# Changes to a minibinder against bacterial peptide deformylase

The target was bacterial peptide deformylase, the enzyme that removes the formyl group from the N-terminus of newly made proteins.

Target sequence: MPVAELMRLGIVRTIVRWGAPILHNRAVSVTDFGPELQQLLADMFASNAAAHGAGLAAQQVGVDLAVFVYDCPDENWTRRTGVICNPRITLPEGSDRRLVTWDEGCLSLPGANIELARPDTATCTGQDQYGEPITITAGGVLGRCLQHETDHINGMVFGDRLPARRRKELQRAADRSAHQYPDDWPVSQIR

Starting binder, 65 residues: MTEEEFEEIKEKLFKKYPKYKEAFRQLAMGREDELVKLLKEGTEEEKEEAFEIYKEMKDALQRKF

The two are predicted to dock like this:
């Protein structure tokens, strides 16, 4: 199913919160690219849009599959939208390694963000929604998205990359905003 | 904000401030060096322009994953 159709045909799902076990296990590889995956992807795009997200992993909607969607600008301010199944990431090394510090947030910890340094570019390989091989190299928001979402696929949240003091600070910020996010957010939203 | 709303803000600022192309390029990579230089060392007009860019783009660039 083309991305344009996926973006129109889904229903919004509850986004799973930090603490849920599904966010801390490596996701199961995608091997079936049939109608069930297409419906899941449509719902992931709808959920990401409702949450005003730049990307979303299947684990964040309670499905233990190695797939994420993205919808955000790249390093040229070009909007990029798509699907990556079974992602594997390669990051710059040695003299090519450059870190950028940016406020980062997670839809599974809504209302909180904190600075995190990450490499300025990433290359991600995997399959599209048809099971065809893809390779994406990007910087900017998309470059950070590829790294953040691949972390989810590997059972990590970005808090795992912070020292304990900074993780506690992040959690306190999320606690202060918790009243703005119903338990089934973004299905329900306070307006 | 929606991605569509961000596109509108981006296009407006690019049209209004073509002379700040390097600042926008840096922002795309998460860098603020050019804007900070303008805010510290610019003319009063340049400082006001840099502040507008920073204010409008800051919220538009805070994305969640």
């Amino acid at each position: 199913m083309p991305v344009a159709e996926l973006m129109r045909l889904g229903i919004v799902r509850t986004i799973v919160r930090w603490g849920a076990p599904i966010l801390h296990n490596r996701a199961v590889s995608v091997t079936d690219f049939g109608p069930e995956l297409q419906q899941l992807l449509a719902d992931m795009f709808a959920s990401n849009a409702a949450a005003h997200g730049a990307g979303l992993a299947a684990q964040q909607v309670g499905v233990d599959l190695a797939v994420f969607v993205y919808d955000c600008p790249d390093e040229n301010w070009t909007r990029r939208t798509g699907v990556i199944c079974n992602p594997r990431i390669t990051l710059p090394e040695g003299s090519d390694r450059r870190l950028v510090t940016w406020d980062e947030g997670c839809l599974s910890l809504p209302g909180a963000n904190i600075e995190l340094a990450r490499p300025d570019t990433a290359t991600c390989t995997g399959q599209d929604q048809y099971g065809e091989p893809i390779t994406i190299t990007a910087g900017g928001v998309l470059g950070r998205c590829l790294q953040h979402e691949t972390d989810h696929i590997n059972g990590m949240v970005f808090g795992d990359r912070l020292p304990a003091r900074r993780r506690k600070e992040l959690q306190r910020a999320a606690d202060r905003s918790a009243h703005q996010y119903p338990d089934d957010w973004p299905v329900s939203q306070i307006r | 904000m929606t991605e569509e709303e961000f596109e509108e803000i981006k296009e407006k600022l690019f049209k209004k401030y073509p002379k700040y192309k390097e600042a926008f390029r840096q922002l795309a990579m998460g860098r603020e060096d050019e804007l900070v230089k303008l805010l510290k060392e610019g003319t009063e007009e340049e400082k006001e322009e840099a502040f507008e860019i920073y204010k409008e783009m800051k919220d538009a660039l805070q994305r969640k994953f």

The site on the target comprised a pocket bordered by Ala54, Glu104 to Leu107 and a helix carrying Val141, Cys145 and His148, together with a nearby stretch from Pro73 to Arg79. The starting binder placed its C-terminal tail in the pocket and its helices around target Trp77. All structures and outcomes described here were predicted by a model, and none was measured in an experiment.

## Round 1: Glu3→Gln + Phe14→Tyr + Leu61→Phe

These changes gave a predicted loss against the starting design, which remained the baseline. Binder Leu61 had rested against target Trp77 and Trp102, whereas the larger Phe lay against target Ala54, Cys72, Pro73 and Val141. Binder Gln3 kept target Arg79 and added a hydrogen bond to the backbone of target Asp71, while Tyr14 only grazed the Trp77 that Phe14 had contacted. Leaving the tryptophans may have been costly, but no change was isolated.

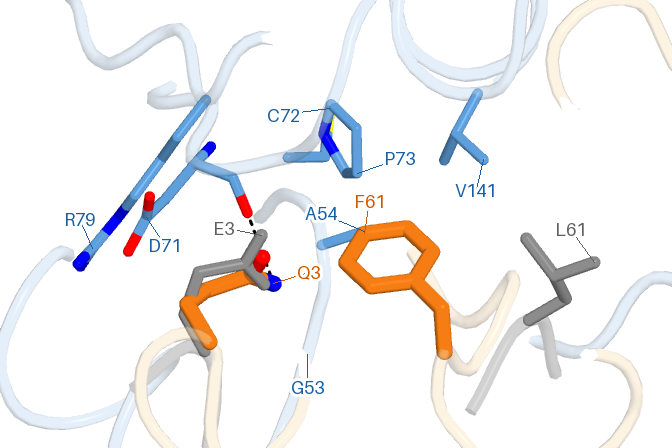
Glu3→Gln and Leu61→Phe, with old side chains in gray, new ones in orange, and target residues including Asp71, Pro73, Arg79 and Val141 in blue. Here and below, any dashes link polar atoms that lie close in one sampled model; a bond that most other predictions lack is treated as absent in the text.

## Round 2: Phe6→Met + Gly30→Tyr + Phe65→Ile

The result was a large predicted loss, and the binder could not be placed reliably. In the baseline, binder Phe6 had touched target Trp77, Gly30 had lain near target Trp102, and the terminal Phe65 had occupied the pocket. Replacing a loop glycine restricts the backbone and adds bulk, but there were no dependable new contacts to show which change mattered.

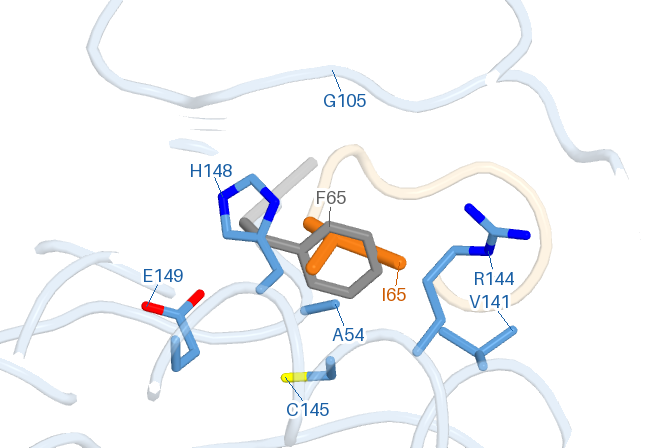
Phe65→Ile among target Ala54, Val141, Cys145 and His148.

## Round 3: Met29→Gln + Asp33→Lys + Lys64→Pro

This set brought a predicted gain, and all three changes entered the baseline. In the binder's tail, Pro64 preserved the backbone hydrogen bond to target Ala54 and the contacts with target Gly105 and Leu107, and also reached the intervening Cys106. Proline limits backbone motion, so it may have held the tail in a shape suited to the pocket, although it was not tested alone.

Binder Gln29 stayed against target Glu75 but left target Asp120, and binder position 33 had no lasting contact before or after. Binder Glu4 lost its salt bridge to target Arg79, and binder Phe6 and Phe14 came away from target Trp77.

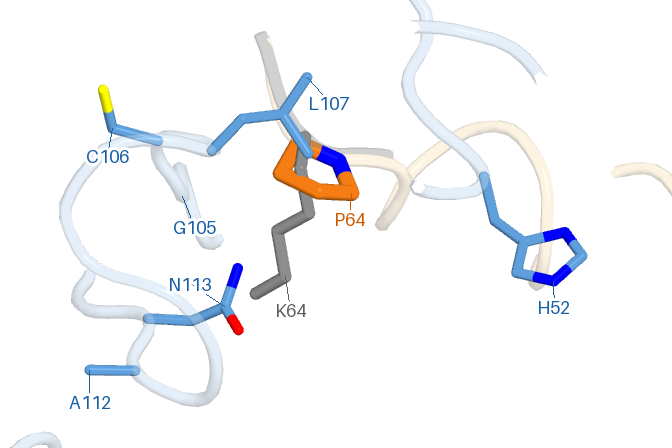
Lys64→Pro beside target Gly105, Cys106 and Leu107.

## Round 4: Glu3→Arg + Met57→Leu + Arg63→Tyr

A large predicted loss followed, with no trustworthy arrangement of the complex. Binder Glu3 had lain against target Arg79 and binder Met57 against target Trp77, while Arg63 in the tail had only brushed the target. Arginine at position 3 would bring two positive charges together, a plausible cost that could not be separated from the other changes.

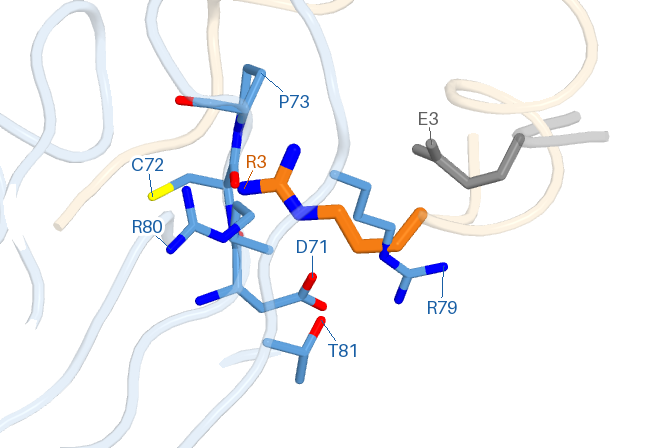
Glu3→Arg near target Asp71, Pro73 and Arg79, with the variant overlaid on the earlier design's pose.

## Round 5: Lys10→Glu + Arg31→Gln + Ala60→Leu

Together these produced a large predicted loss. Binder Lys10 had donated a hydrogen bond to the backbone of target Trp77, which a glutamate side chain cannot do. Binder position 60 moved from target Pro73 onto Trp77, and binder Phe24 and Leu27 lost their hold on that tryptophan, suggesting a disturbed fit around it. Binder Gln31 removed a close approach of like charges with target Arg98, but any benefit was outweighed.

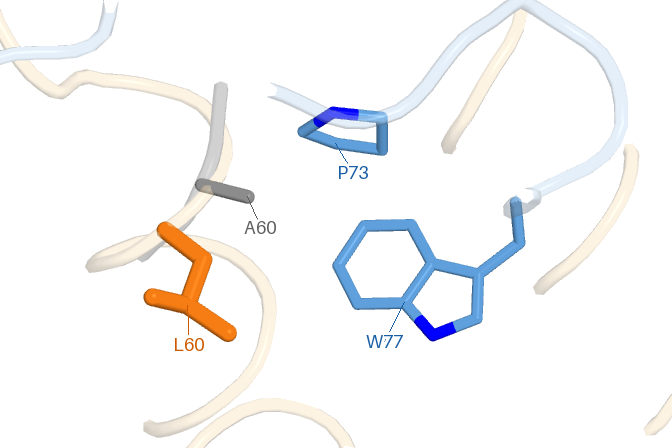
Ala60→Leu with target Pro73 and Trp77.

## Round 6: Leu27→Val + Gln29→Arg + Phe65→Val

The predicted loss was large. Shortening binder Leu27 left it scarcely in reach of target Trp77. Binder Val65 stayed in the pocket but gave up target Val141 and the backbone hydrogen bonds to target Gln60, Leu107 and His148. Binder Arg29 formed a salt bridge with target Asp120 while also approaching the positive target Arg98. Any of these shifts could have contributed.

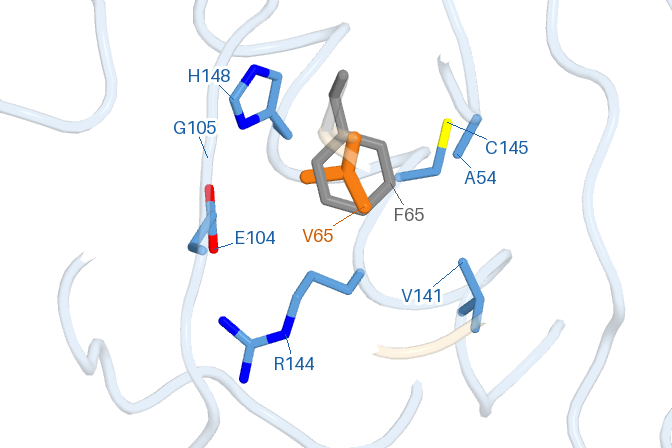
Phe65→Val among target Ala54, Gly105, Val141 and His148.

## Round 7: Phe65→Ile

On its own, this change left the prediction essentially level, and the baseline kept Phe65. Binder Ile65 retained most of the pocket wall and the backbone hydrogen bond to target Gly105, while losing the same contacts as valine had. An aromatic ring therefore seemed dispensable here, which pointed toward the accompanying changes as the likelier causes in rounds 2 and 6.

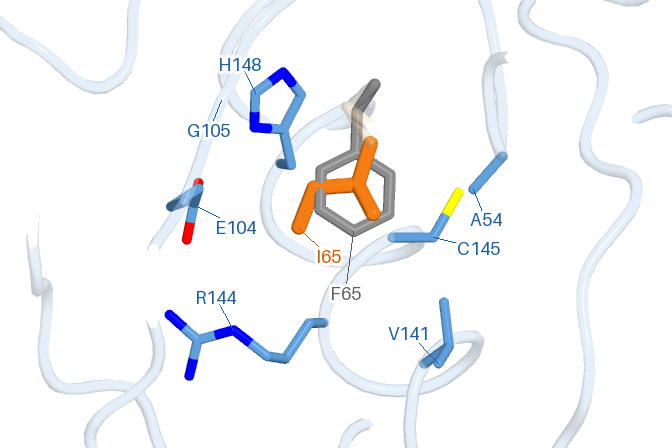
Phe65→Ile with target Gly105, Val141, Arg144 and His148.

## Round 8: Phe24→Ile + Arg31→Gln + Ala60→Leu

This combination led to a large predicted loss. Binder Ile24 touched target Trp77 but lacked the backbone hydrogen bond that Phe24 had made to it, and binder Ala28 left target Glu75. As in round 5, binder Leu60 pressed on Trp77 and binder Leu27 came away. The repetition suggested crowding by the larger residue at position 60, although both rounds also carried Gln31, which dropped the contact with target Arg98.

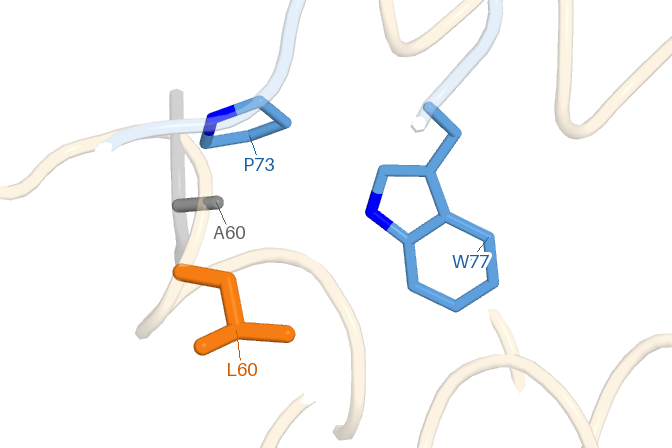
Ala60→Leu near target Pro73 and Trp77.

## Round 9: Phe14→Tyr

This single change yielded a predicted gain and joined the baseline. Neither residue at this position in the binder's first helix made a lasting target contact, so direct contacts did not explain the result. On the same helix, however, Phe6 regained target Trp77 and Lys10 added a hydrogen bond to the backbone of target Asn76. The new hydroxyl may have adjusted how the helix sat. Tyr14 had also been part of the loss in round 1, a reminder that a group's outcome need not apply to each member.

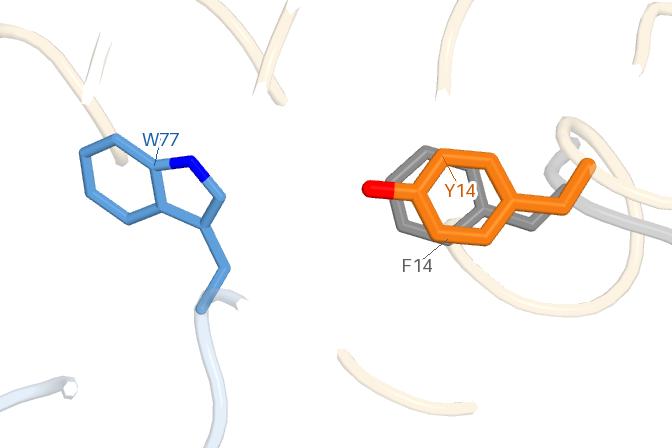
Phe14→Tyr shown with target Trp77.

## Round 10: Phe6→Trp + Gln29→Asn + Pro64→Val

The variant suffered a large predicted loss and had no well-defined position on the target. Binder Phe6 had lain against target Trp77, where a bulkier ring might not fit. Binder Pro64 had lined target Gly105 to Leu107, and valine would relax its backbone constraint. Binder Gln29 had made only glancing contacts, so it seemed a less likely cause.

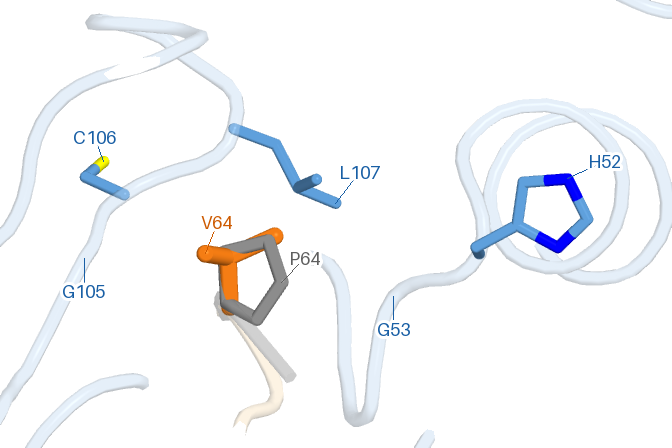
Pro64→Val beside target Gly105, Cys106 and Leu107.

## Round 11: Phe65→Glu

This change alone caused a large predicted loss, leaving no reliable model of the complex. Binder Phe65 had been surrounded by target residues including Ala54, Val141, Cys145 and His148, with the acidic Glu104 and Glu149 nearby. Since isoleucine had been tolerated, the likely problem was burying a negative charge in a partly nonpolar pocket close to other carboxylates.

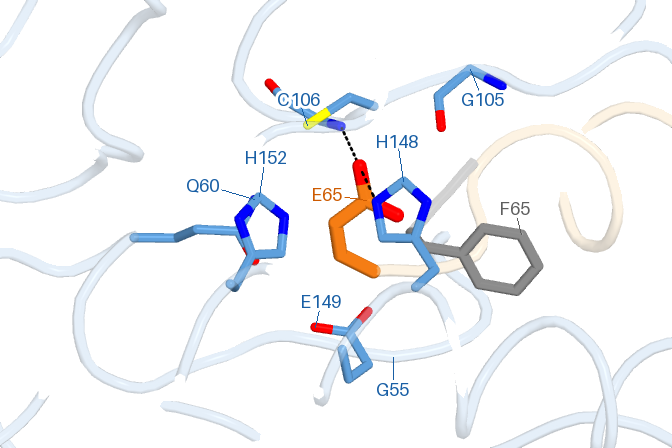
Phe65→Glu among target Gln60, Cys106, His148, Glu149 and His152.

## Round 12: Glu3→Arg + Gly30→Lys + Leu61→Pro

These changes ended in a large predicted loss, and the binder's placement was uncertain. Binder Leu61 had bridged target Trp77 and Trp102 from the fourth helix, which proline could distort because it lacks a backbone amide hydrogen. Binder Arg3 again put a positive charge where glutamate had met target Arg79, and Lys30 replaced a flexible loop glycine. Each was a possible cause.

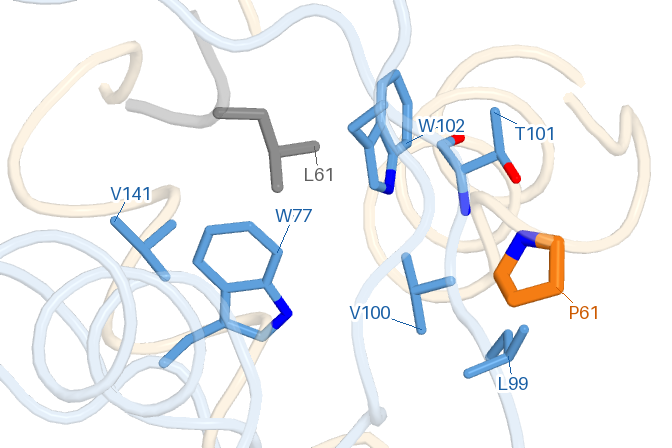
Leu61→Pro near target Trp77, Trp102 and Val141, with the variant overlaid on the earlier design's pose.

## Round 13: Lys10→Ile

A large predicted loss came from this one substitution. Binder Lys10 had hydrogen-bonded to the backbone of target Asn76 and Trp77. Isoleucine could lie against the tryptophan but had no side-chain donor, and new hydrogen bonds from binder Arg63 to the backbone of target Gly53 and Asp71 did not compensate. Position 10 appeared to need a long hydrogen-bond donor, a reading that also fitted the glutamate in round 5.

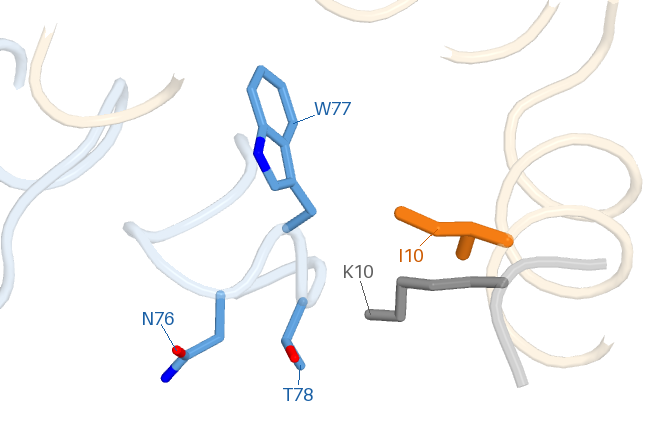
Lys10→Ile beside target Asn76, Trp77 and Thr78.

## Round 14: Glu7→Thr + Leu27→Gly + Met57→Phe

The outcome was a large predicted loss. Binder Leu27 and Met57 had both flanked target Trp77. Gly27 no longer reached it, the stiffer Phe57 only skimmed it, and Thr7 lost the already faint contacts of Glu7. The nonpolar enclosure of the tryptophan had probably opened, and glycine may also have weakened the binder's second helix.

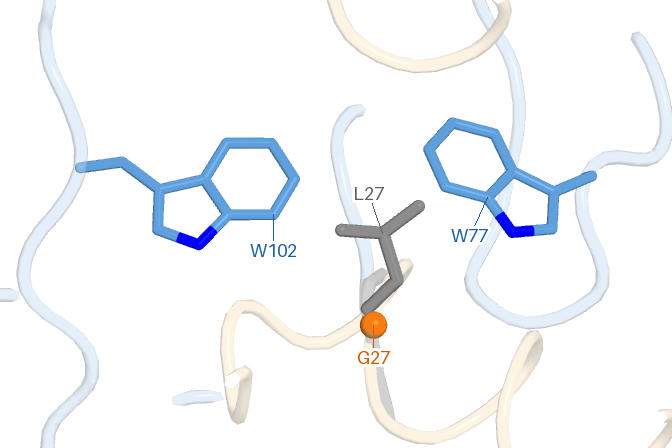
Leu27→Gly with target Trp77 and Trp102.

## Round 15: Glu3→Lys + Ala28→Leu + Leu61→Ile

Against the baseline, this was a large predicted loss. On the binder, Lys3 left target Arg79, Leu28 kept target Trp77 but lost Glu75, and Ile61 kept target Trp102 but lost Trp77. The hydrogen bonds from binder Lys10 and Phe24 to the same stretch of target also disappeared. Charge repulsion and altered side-chain shapes may together have shifted the helices.

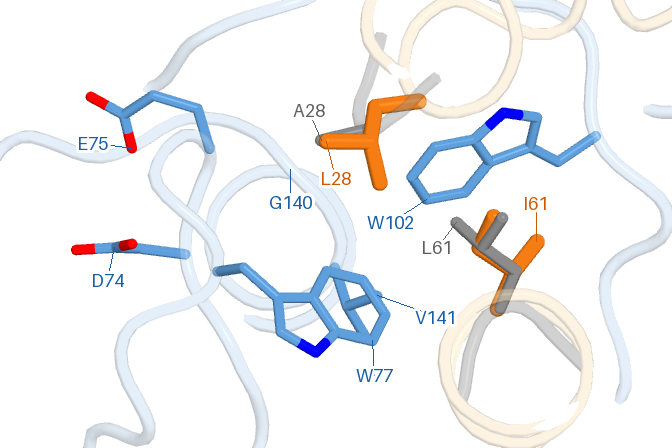
Ala28→Leu and Leu61→Ile near target Glu75, Trp77 and Trp102.

## Round 16: Arg25→Tyr + Ala60→Gly + Phe65→Ala

The three changes amounted to a predicted loss. Binder Ala65 kept backbone hydrogen bonds to target Gly105, Leu107 and His148 but reached little of the pocket wall. Binder Tyr25 stayed on target Glu75 without arginine's hydrogen bond to target Asn76, and binder Gly60 lost target Pro73. The setback was smaller than with Glu65 alone, suggesting that an underfilled pocket was easier to tolerate than a buried negative charge.

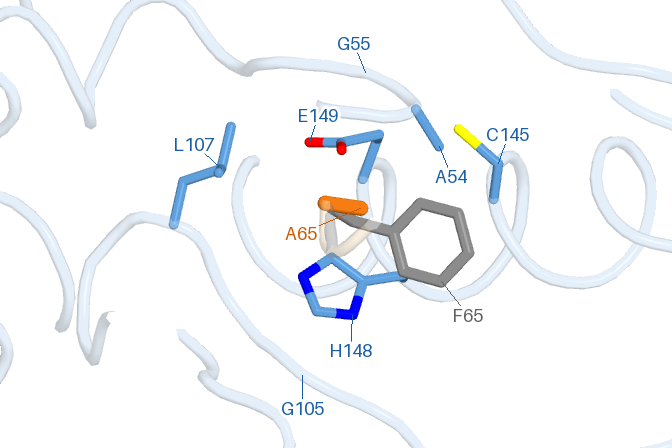
Phe65→Ala among target Gly105, Leu107, Cys145 and His148.

## Round 17: Ala28→Ser + Leu61→Val + Pro64→Val

This set showed a large predicted loss, and no convincing binding arrangement emerged. Binder Ala28 had sat against target Glu75 and Trp77, where serine would add polarity. Valine would shorten the reach of binder position 61 toward target Trp77 and Trp102, and at position 64 it would free the tail. As in round 10, the effect of removing proline was not isolated.

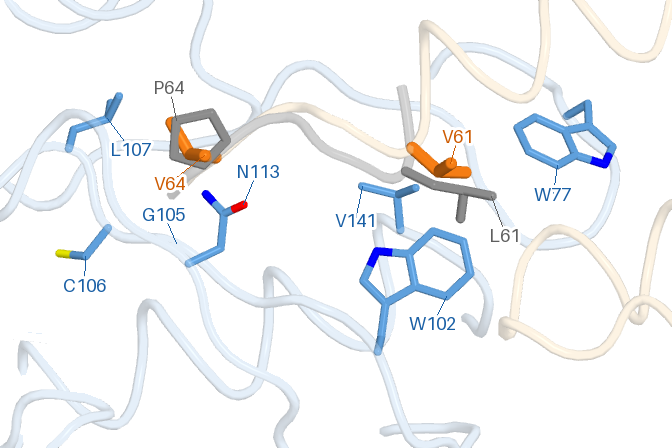
Pro64→Val and Leu61→Val with target Trp77, Trp102, Cys106 and Leu107.

## Final design: Phe14→Tyr + Met29→Gln + Asp33→Lys + Lys64→Pro

The best design combined the changes from rounds 3 and 9. It represented a large predicted gain over the start, and its interface was modelled with confidence.

Final sequence: MTEEEFEEIKEKLYKKYPKYKEAFRQLAQGREKELVKLLKEGTEEEKEEAFEIYKEMKDALQRPF

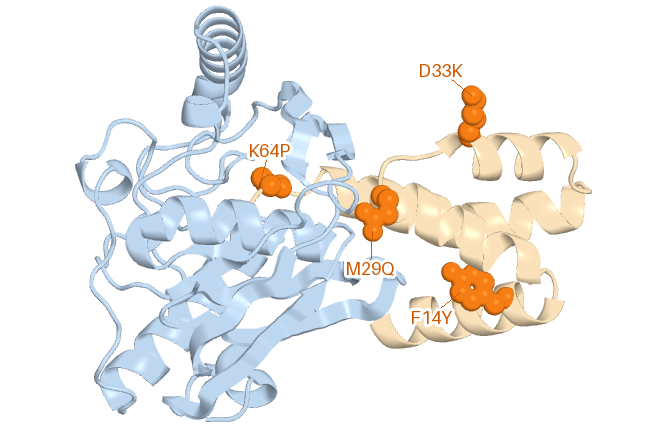
The whole final complex, with the target in pale blue, the binder in pale orange and the side chains that differ from the start as orange spheres.

## What the predictions favored

In the target's pocket, the predictions favored a sizeable nonpolar residue at binder position 65, either Phe or Ile, with the tail's backbone hydrogen-bonded to target Ala54 and Gly105. Binder Pro64 suited this arrangement, although it shared its gain with Gln29 and Lys33.

Around target Trp77, they favored a close nonpolar enclosure from binder Phe6, Leu27, Ala28, Met57 and Leu61, with a backbone hydrogen bond from Phe24 and a small Ala60 alongside. The clearest single-change evidence supported binder Lys10 as a donor to the target backbone and Tyr14 just outside the interface. At the edge, binder Glu3 met target Arg79, and binder Arg25 hydrogen-bonded to target Asn76.

The changes most clearly disfavored in the binder were a negative charge at position 65 and a nonpolar replacement for Lys10. On the weaker evidence of grouped changes, the predictions also argued against a positive charge at position 3, a shorter side chain at 27, added bulk at 30 or 60, and replacement of Leu61 or Pro64.